User: The target is bacteriophage Gp15 protein, from Bacillota, and the binder is a nanobody, with both chains numbered sequentially.

Target sequence: MFNVLLDKLPTEYEGFPIDSDFQTGIQLWQILEDETLSNYEKNEMCRELLFLDKDEEGNPIELPDIGVALKGVQWFLSEWYKDRTDGEDNSRVMDYDIDQWRIYSAFRTQYGINLNTDKLHFWEFMGLLNTLNECAFTRIAGIRQQKFTKNMSQDERKALKKIKERYALAEEEENSDADEEAIDTFMKYVKQGN

Starting nanobody: QVQLQESGGGLVQAGGSLRLSCAVSGSTVSDYNMDWYRQAPGKQRELVASLSKDGKTDYADSVKGRFTITRDNAKNTVYLQMNSLKPEDTAVYYCHAWRLSRGFFPMFNMYWGQGTQVTVSS

Here is the predicted structure of the unmutated complex.
Amino acid sequence: MFNVLLDKLPTEYEGFPIDSDFQTGIQLWQILEDETLSNYEKNEMCRELLFLDKDEEGNPIELPDIGVALKGVQWFLSEWYKDRTDGEDNSRVMDYDIDQWRIYSAFRTQYGINLNTDKLHFWEFMGLLNTLNECAFTRIAGIRQQKFTKNMSQDERKALKKIKERYALAEEEENSDADEEAIDTFMKYVKQGN
Amino acid sequence: QVQLQESGGGLVQAGGSLRLSCAVSGSTVSDYNMDWYRQAPGKQRELVASLSKDGKTDYADSVKGRFTITRDNAKNTVYLQMNSLKPEDTAVYYCHAWRLSRGFFPMFNMYWGQGTQVTVSS
Repeated sequence: MFNVLLDKLPTEYEGFPIDSDFQTGIQLWQILEDETLSNYEKNEMCRELLFLDKDEEGNPIELPDIGVALKGVQWFLSEWYKDRTDGEDNSRVMDYDIDQWRIYSAFRTQYGINLNTDKLHFWEFMGLLNTLNECAFTRIAGIRQQKFTKNMSQDERKALKKIKERYALAEEEENSDADEEAIDTFMKYVKQGN
Repeated sequence: QVQLQESGGGLVQAGGSLRLSCAVSGSTVSDYNMDWYRQAPGKQRELVASLSKDGKTDYADSVKGRFTITRDNAKNTVYLQMNSLKPEDTAVYYCHAWRLSRGFFPMFNMYWGQGTQVTVSS
């Protein structure tokens, strides 16, 4: 069981060397989300992106079988954090394109890390991303995650709906409106009483 | 927990037909992208057919026009109809399901069946 305090960050899967940089993880996720790609294209692109085709000396090496490769992709994207359960929360709370400057700025100001120039293992990046102190990114992600509750007034629901629309990730606001299924909490905007 | 169980494999003569089934338990089949893979002895596993969550299908060139992937949501099952079978279709066939889980901790979730043997004799 991996422990970042005890173990080295992994650079291989089942003996196959990988490109473990954080940008690899971002690109893998974006490929898997891209609805213009067929499943075959996604699977092959992910294998070629994650696994190195040359060793440290530049000699060619064979990529893993697609079954092994997809298990490696799942492991690389998901196994950095073991406390989660499958399907616990399907709310889309972030997007690496839309939130790029918020994430960049948060890492710059909170960690002194320049994501544009610094090398960073993907698991390290994910650990840091998910332990950010409060900032623009975490507030906006919180707004996207916040659910409507039946205890909200109509004015509170309207205010929450409006701020969610301001920071919406396109697909979630177009097809699904959670305001009728309201579940959770009040918004800062309503409490501010402006 | 999600589990996949293949069935319908067996011995068939060349030119014959088989229908493979992949029963999904622990979740709803329509939430997943569903694939069939196969692995012949001594070869790497290869994609045979895919059915995306939104209903798009794709097939390996070697099986186009002969194999059809379908989904029955009421039975929570995916099928592979295999017609005009050839000896080179002999392999273990695997069902594969995957989806993205979103949230603060986005996850790529996938599951494999244990496989079912298809043997095509001449």

Reply: The structures and binding changes discussed here are all computed, and none is confirmed by measurement.

User: Which way does F105W, in the nanobody's CDR3, shift affinity?

Reply: Neither way; predicted affinity is essentially unchanged. Phe105 lies against the target's Trp80, Tyr81 and Asn130. Tryptophan trades Tyr81 for Arg84, Met94, Met126 and Leu129, and hydrogen-bonds to Asn130, but the wider reach brings no evident benefit. The starting design remains the current lead.

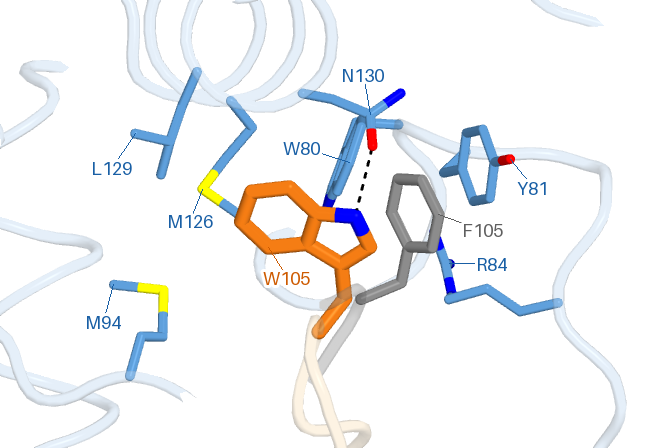
F105W near Trp80, Met126 and Asn130, with the old side chain gray, the new one orange and target residues blue. Throughout, dashed lines are the polar contacts of just the one model drawn; only those that persist from model to model count as bonds in the text.

User: Does G103S, in the same loop, sacrifice binding strength?

Reply: Yes, predicted strength falls. Gly103 makes a backbone-to-backbone hydrogen bond with Ser91 in a target loop. Serine loses it, instead bonding to the target's Arg84 and touching Asp89. Glycine may allow a backbone shape or close approach that a side chain hinders, so it stays.

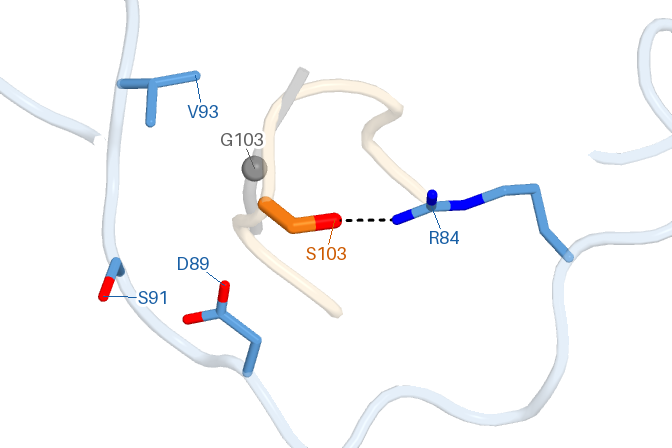
G103S with the target's Arg84, Asp89 and Ser91.

User: Is binding lower or higher after G103H?

Reply: Lower, in the prediction. Histidine rests against the target's Asp89, and the bond to Ser91 again disappears. A new contact between the binder's Met107 and the target's Tyr81 does not make up the difference, and the mutant is dropped.

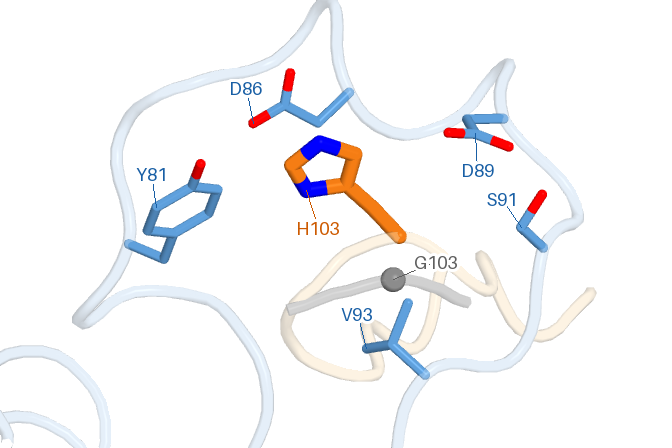
G103H with the target's Tyr81, Asp89 and Ser91.

User: Does N33D, in CDR1, give the target a stronger partner than the current lead?

Reply: Yes, a stronger one is predicted, and it becomes the current lead. Both asparagine and aspartate only graze Asn39 on a target helix. The binder's Leu47 gains contact with Asn39, while its Trp98 loses contact with Asn39 and Leu32. The substitution adds negative charge at nearly constant size, but these contacts do not explain the gain.

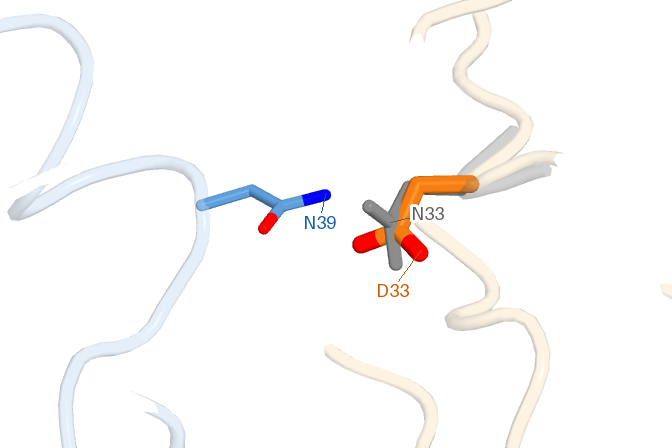
N33D beside the target's Asn39.

User: Would the CDR3 mutant L100K bind less well than the current lead?

Reply: Yes, far less well by prediction, so Leu100 stays. Leucine nestles against the target's Trp29, Leu32 and Glu33; lysine loses Leu32 and forms no salt bridge with Glu33. The binder's Phe108 also loses its backbone bond to the target's Ser78. Placing a charge in this largely hydrophobic patch is probably costly.

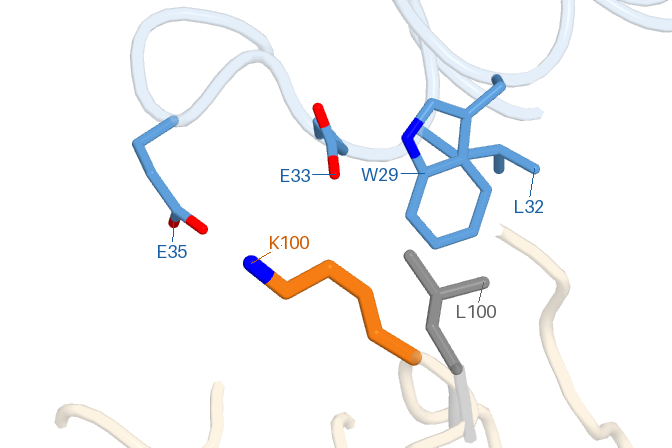
L100K with the target's Trp29, Leu32 and Glu33.

User: Is binding worse or better with F105N?

Reply: Neither; modelled binding is about the same, and Phe105 is retained. In the current lead, it touches the target's Trp80, Arg84 and Asn130, with a backbone bond to Arg84. Asparagine gives up Arg84, touches Trp80 and Tyr81, and hydrogen-bonds to Asn130. With tryptophan also tolerated, this position seems permissive about size and polarity.

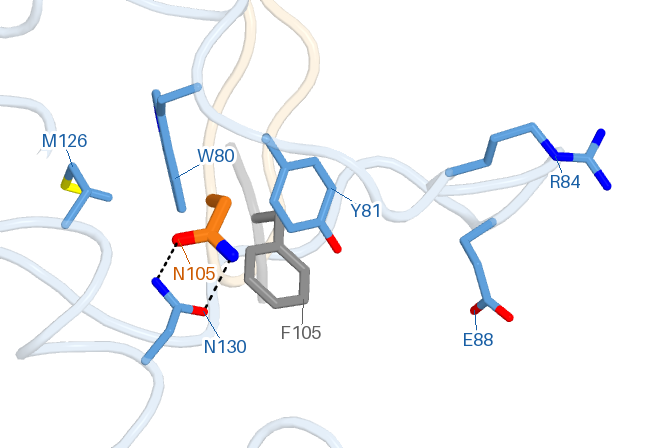
F105N among the target's Trp80, Tyr81, Arg84 and Asn130.

User: In which direction does P106W, next along CDR3, move affinity?

Reply: Downward, with a large predicted drop, so it is discarded. Pro106 sits against the target's Trp29. Tryptophan keeps that contact and adds Met94, Tyr96 and Met126, so lost packing is not the explanation. Proline restricts the backbone and may hold the loop in shape, or the bulky replacement may fit poorly.

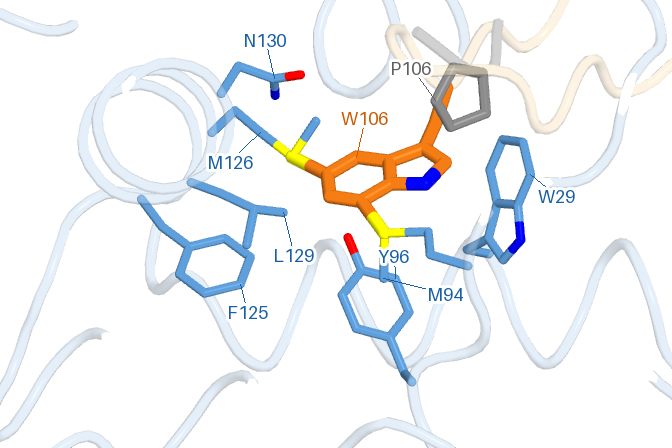
P106W with the target's Trp29, Met94, Tyr96 and Met126.

User: Does F104T, also in CDR3, cost binding strength?

Reply: No, predicted strength is preserved. Phe104 lies against the target's Val93, Ala141 and Gln145, whereas threonine just hydrogen-bonds to Gln145. Either the polar bond offsets the lost packing, or the ring contributes little. The current lead keeps phenylalanine.

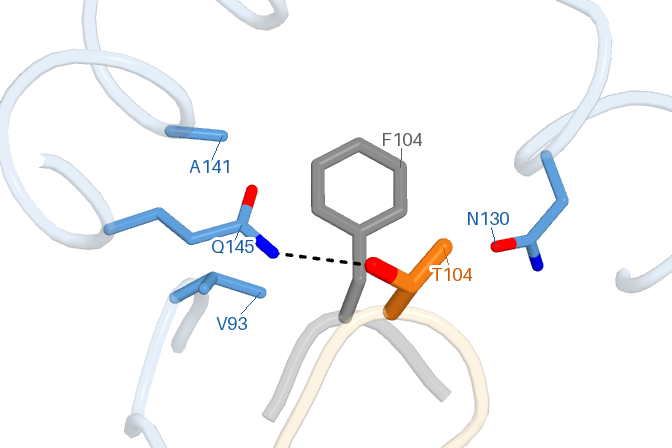
F104T with the target's Val93, Ala141 and Gln145.

User: Does binding end up lower or higher after S52K, in CDR2?

Reply: Higher, as modelled, and this mutant becomes the current lead. Ser52 has no persistent target contact, but lysine reaches a target loop and hydrogen-bonds to the backbone of Glu35 and Leu37. Its amino group suits backbone carbonyls, which plausibly outweighs repulsion from the target's nearby Lys42. The binder's Asp33 also gains a bond to the target's Asn39, although its Tyr111 loses one to Asp86.

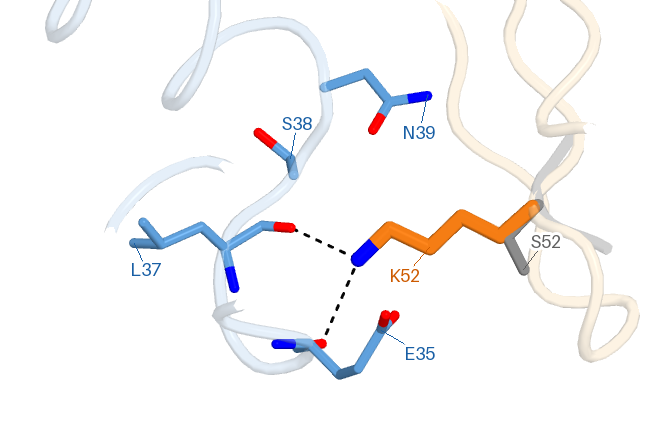
S52K with the target's Glu35, Leu37 and Asn39.

User: Does D33G make the nanobody a stronger partner?

Reply: No, a weaker one is expected, so Asp33 stays. Glycine has no side chain to keep the hydrogen bond with the target's Asn39. The binder's Trp98 also loses the target's Leu32 and Lys42, and its Arg45 loses a backbone bond to Asp65. Aspartate may therefore help seat the surrounding interface.

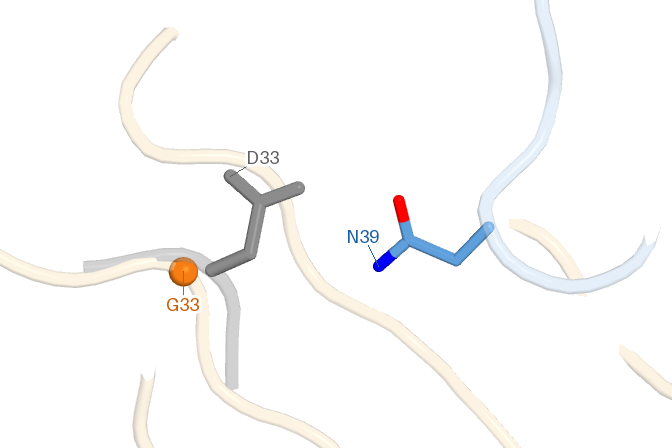
D33G next to the target's Asn39.

User: Would the CDR2 mutant S50L bind less well than the current lead?

Reply: Yes, the prediction is far weaker binding, and it is rejected. Serine and leucine both touch the target's Asn39, but with leucine the binder's Leu47 loses its own contact there. A bulky hydrophobic side chain probably crowds a polar spot already approached by the binder's Asp33 and Asp35.

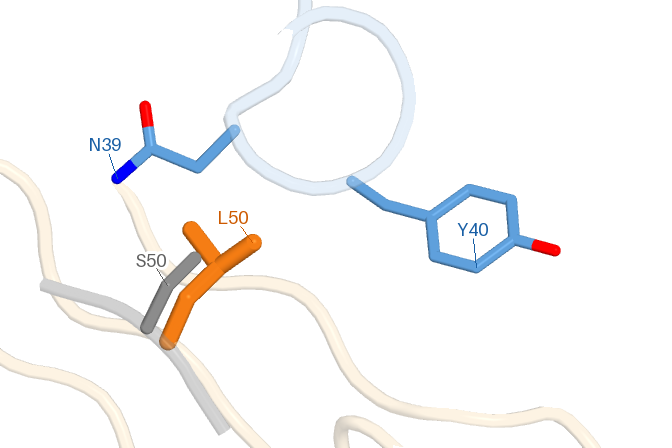
S50L with the target's Asn39 and Tyr40.

User: Is binding worse or better with F108Y, in CDR3?

Reply: Neither; computed binding is about level, so Phe108 stays. Both rings fit against the target's helical Leu32, Val73, Gln74 and Leu77, and both residues keep the backbone bond to Ser78. The binder's Arg99, Asn109 and Tyr111 gain contacts with the target's Asp86, without a clear overall benefit.

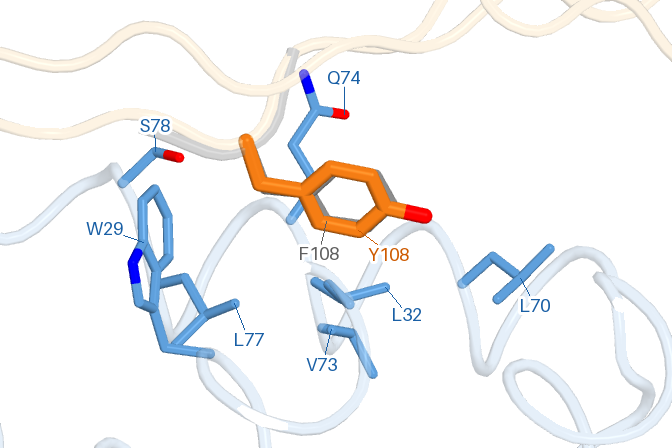
F108Y among the target's Leu32, Val73, Gln74, Leu77 and Ser78.

User: Which way does F108D shift affinity?

Reply: Sharply downward in the prediction, and it is set aside. Aspartate only brushes the target's Gln74, giving up the ring's hydrophobic packing and the bond to Ser78. The binder's Gly103 also loses its bond to the target's Ser91. A short, charged side chain seems unable to anchor CDR3 here as either aromatic ring does.

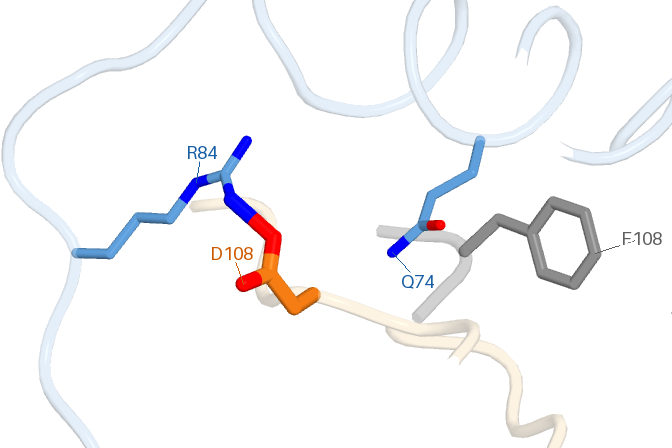
F108D with the target's Gln74 and Arg84, the old binder overlaid on the new pose.

User: Does the neighboring substitution M107S sacrifice binding strength?

Reply: No, predicted strength improves, making this the current lead. Methionine touches the target's Ser78, while serine touches both Ser78 and Arg84. The target's Asp86 gains a hydrogen bond from the binder's Tyr32, a salt bridge from Arg99 and contact with Asn109. A small polar residue may let the loop settle better, though F108Y gains some of the same contacts without improving, so they may not be the whole explanation.

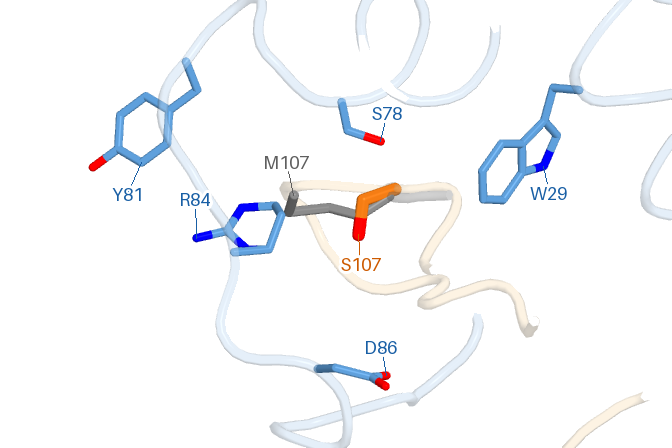
M107S with the target's Ser78, Arg84 and Asp86.

User: Is binding lower or higher after G103R?

Reply: Much lower, by prediction, so Gly103 remains. Arginine loses the bond to the target's Ser91 and brings positive charge close to its Arg84. The binder's Phe104 and Ser107 also lose contact with the target's Gln145 and Ser78, respectively. Serine, histidine and arginine all break the Ser91 bond, suggesting a need for glycine, and repulsion may deepen the loss here.

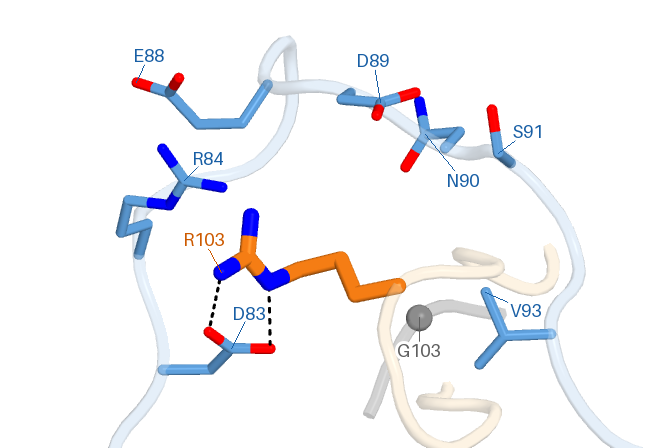
G103R with the target's Arg84, Asp89 and Ser91.

User: With Ser107 in place, does F108Y give the target a stronger partner?

Reply: No, an equivalent one is predicted, and Phe108 is kept. Tyrosine again preserves the packing against the target's Leu32, Val73, Gln74 and Leu77 and the backbone bond to Ser78. Its hydroxyl finds no new target partner, so the ring appears to be what matters.

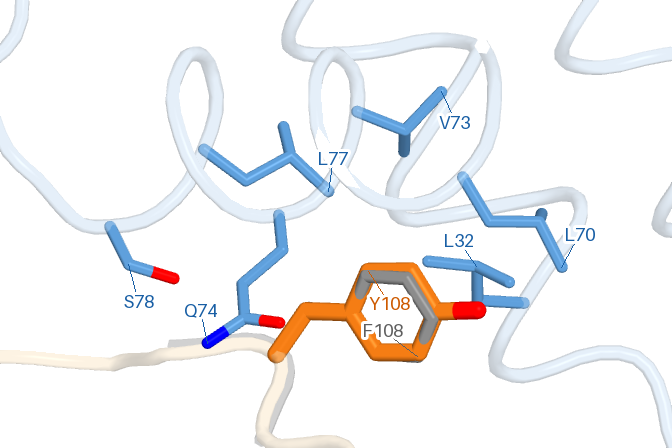
F108Y in the Ser107 design, with the target's Leu32, Val73, Leu77 and Ser78.

User: Which design is best overall?

Reply: The one combining N33D, S52K and M107S. It is predicted to bind far better than the starting nanobody, with a confidently modelled interface.

Final sequence: QVQLQESGGGLVQAGGSLRLSCAVSGSTVSDYDMDWYRQAPGKQRELVASLKKDGKTDYADSVKGRFTITRDNAKNTVYLQMNSLKPEDTAVYYCHAWRLSRGFFPSFNMYWGQGTQVTVSS

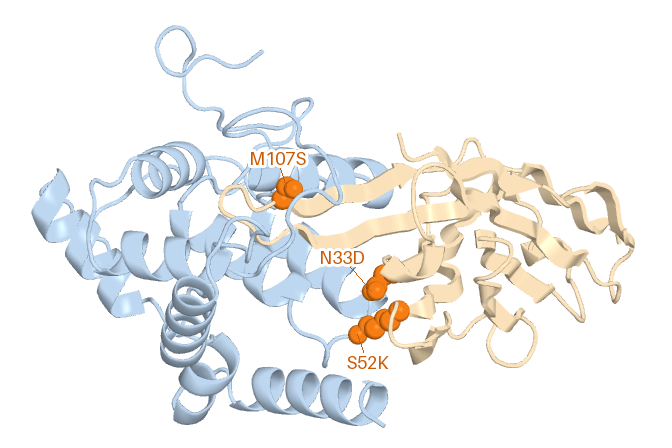
The whole final complex, with the target pale blue, the binder pale orange and side chains that differ from the start as orange spheres.

User: What does this target want from a binder?

Reply: The predictions favor hydrophobic CDR3 anchors against the target's helices: phenylalanine or tyrosine at 108 facing Leu32, Val73 and Leu77, and leucine at 100 facing Trp29 and Leu32. They also favor Gly103 for its backbone bond to the target's Ser91, Pro106 against Trp29, and a small polar serine at 107. Binder positions 104 and 105 are more forgiving, accepting threonine and asparagine, respectively.

Around the target's Asn39, the predictions prefer polar partners: aspartate at binder position 33, a compact serine at 50, and lysine at 52 reaching the backbone of Glu35 and Leu37. The binder's Asp35, Tyr37, Trp98, Arg102 and Met110 also contact the target, as do Tyr32, Arg99 and Tyr111 at its Asp86, but no substitution tests their importance.

The predictions argue against lysine at 100 or aspartate at 108, bulk at 50 or 106, a side chain at 103, and removing the one at 33. Extra contacts alone do not reliably improve predicted binding; each side chain has to suit the space and chemistry it faces.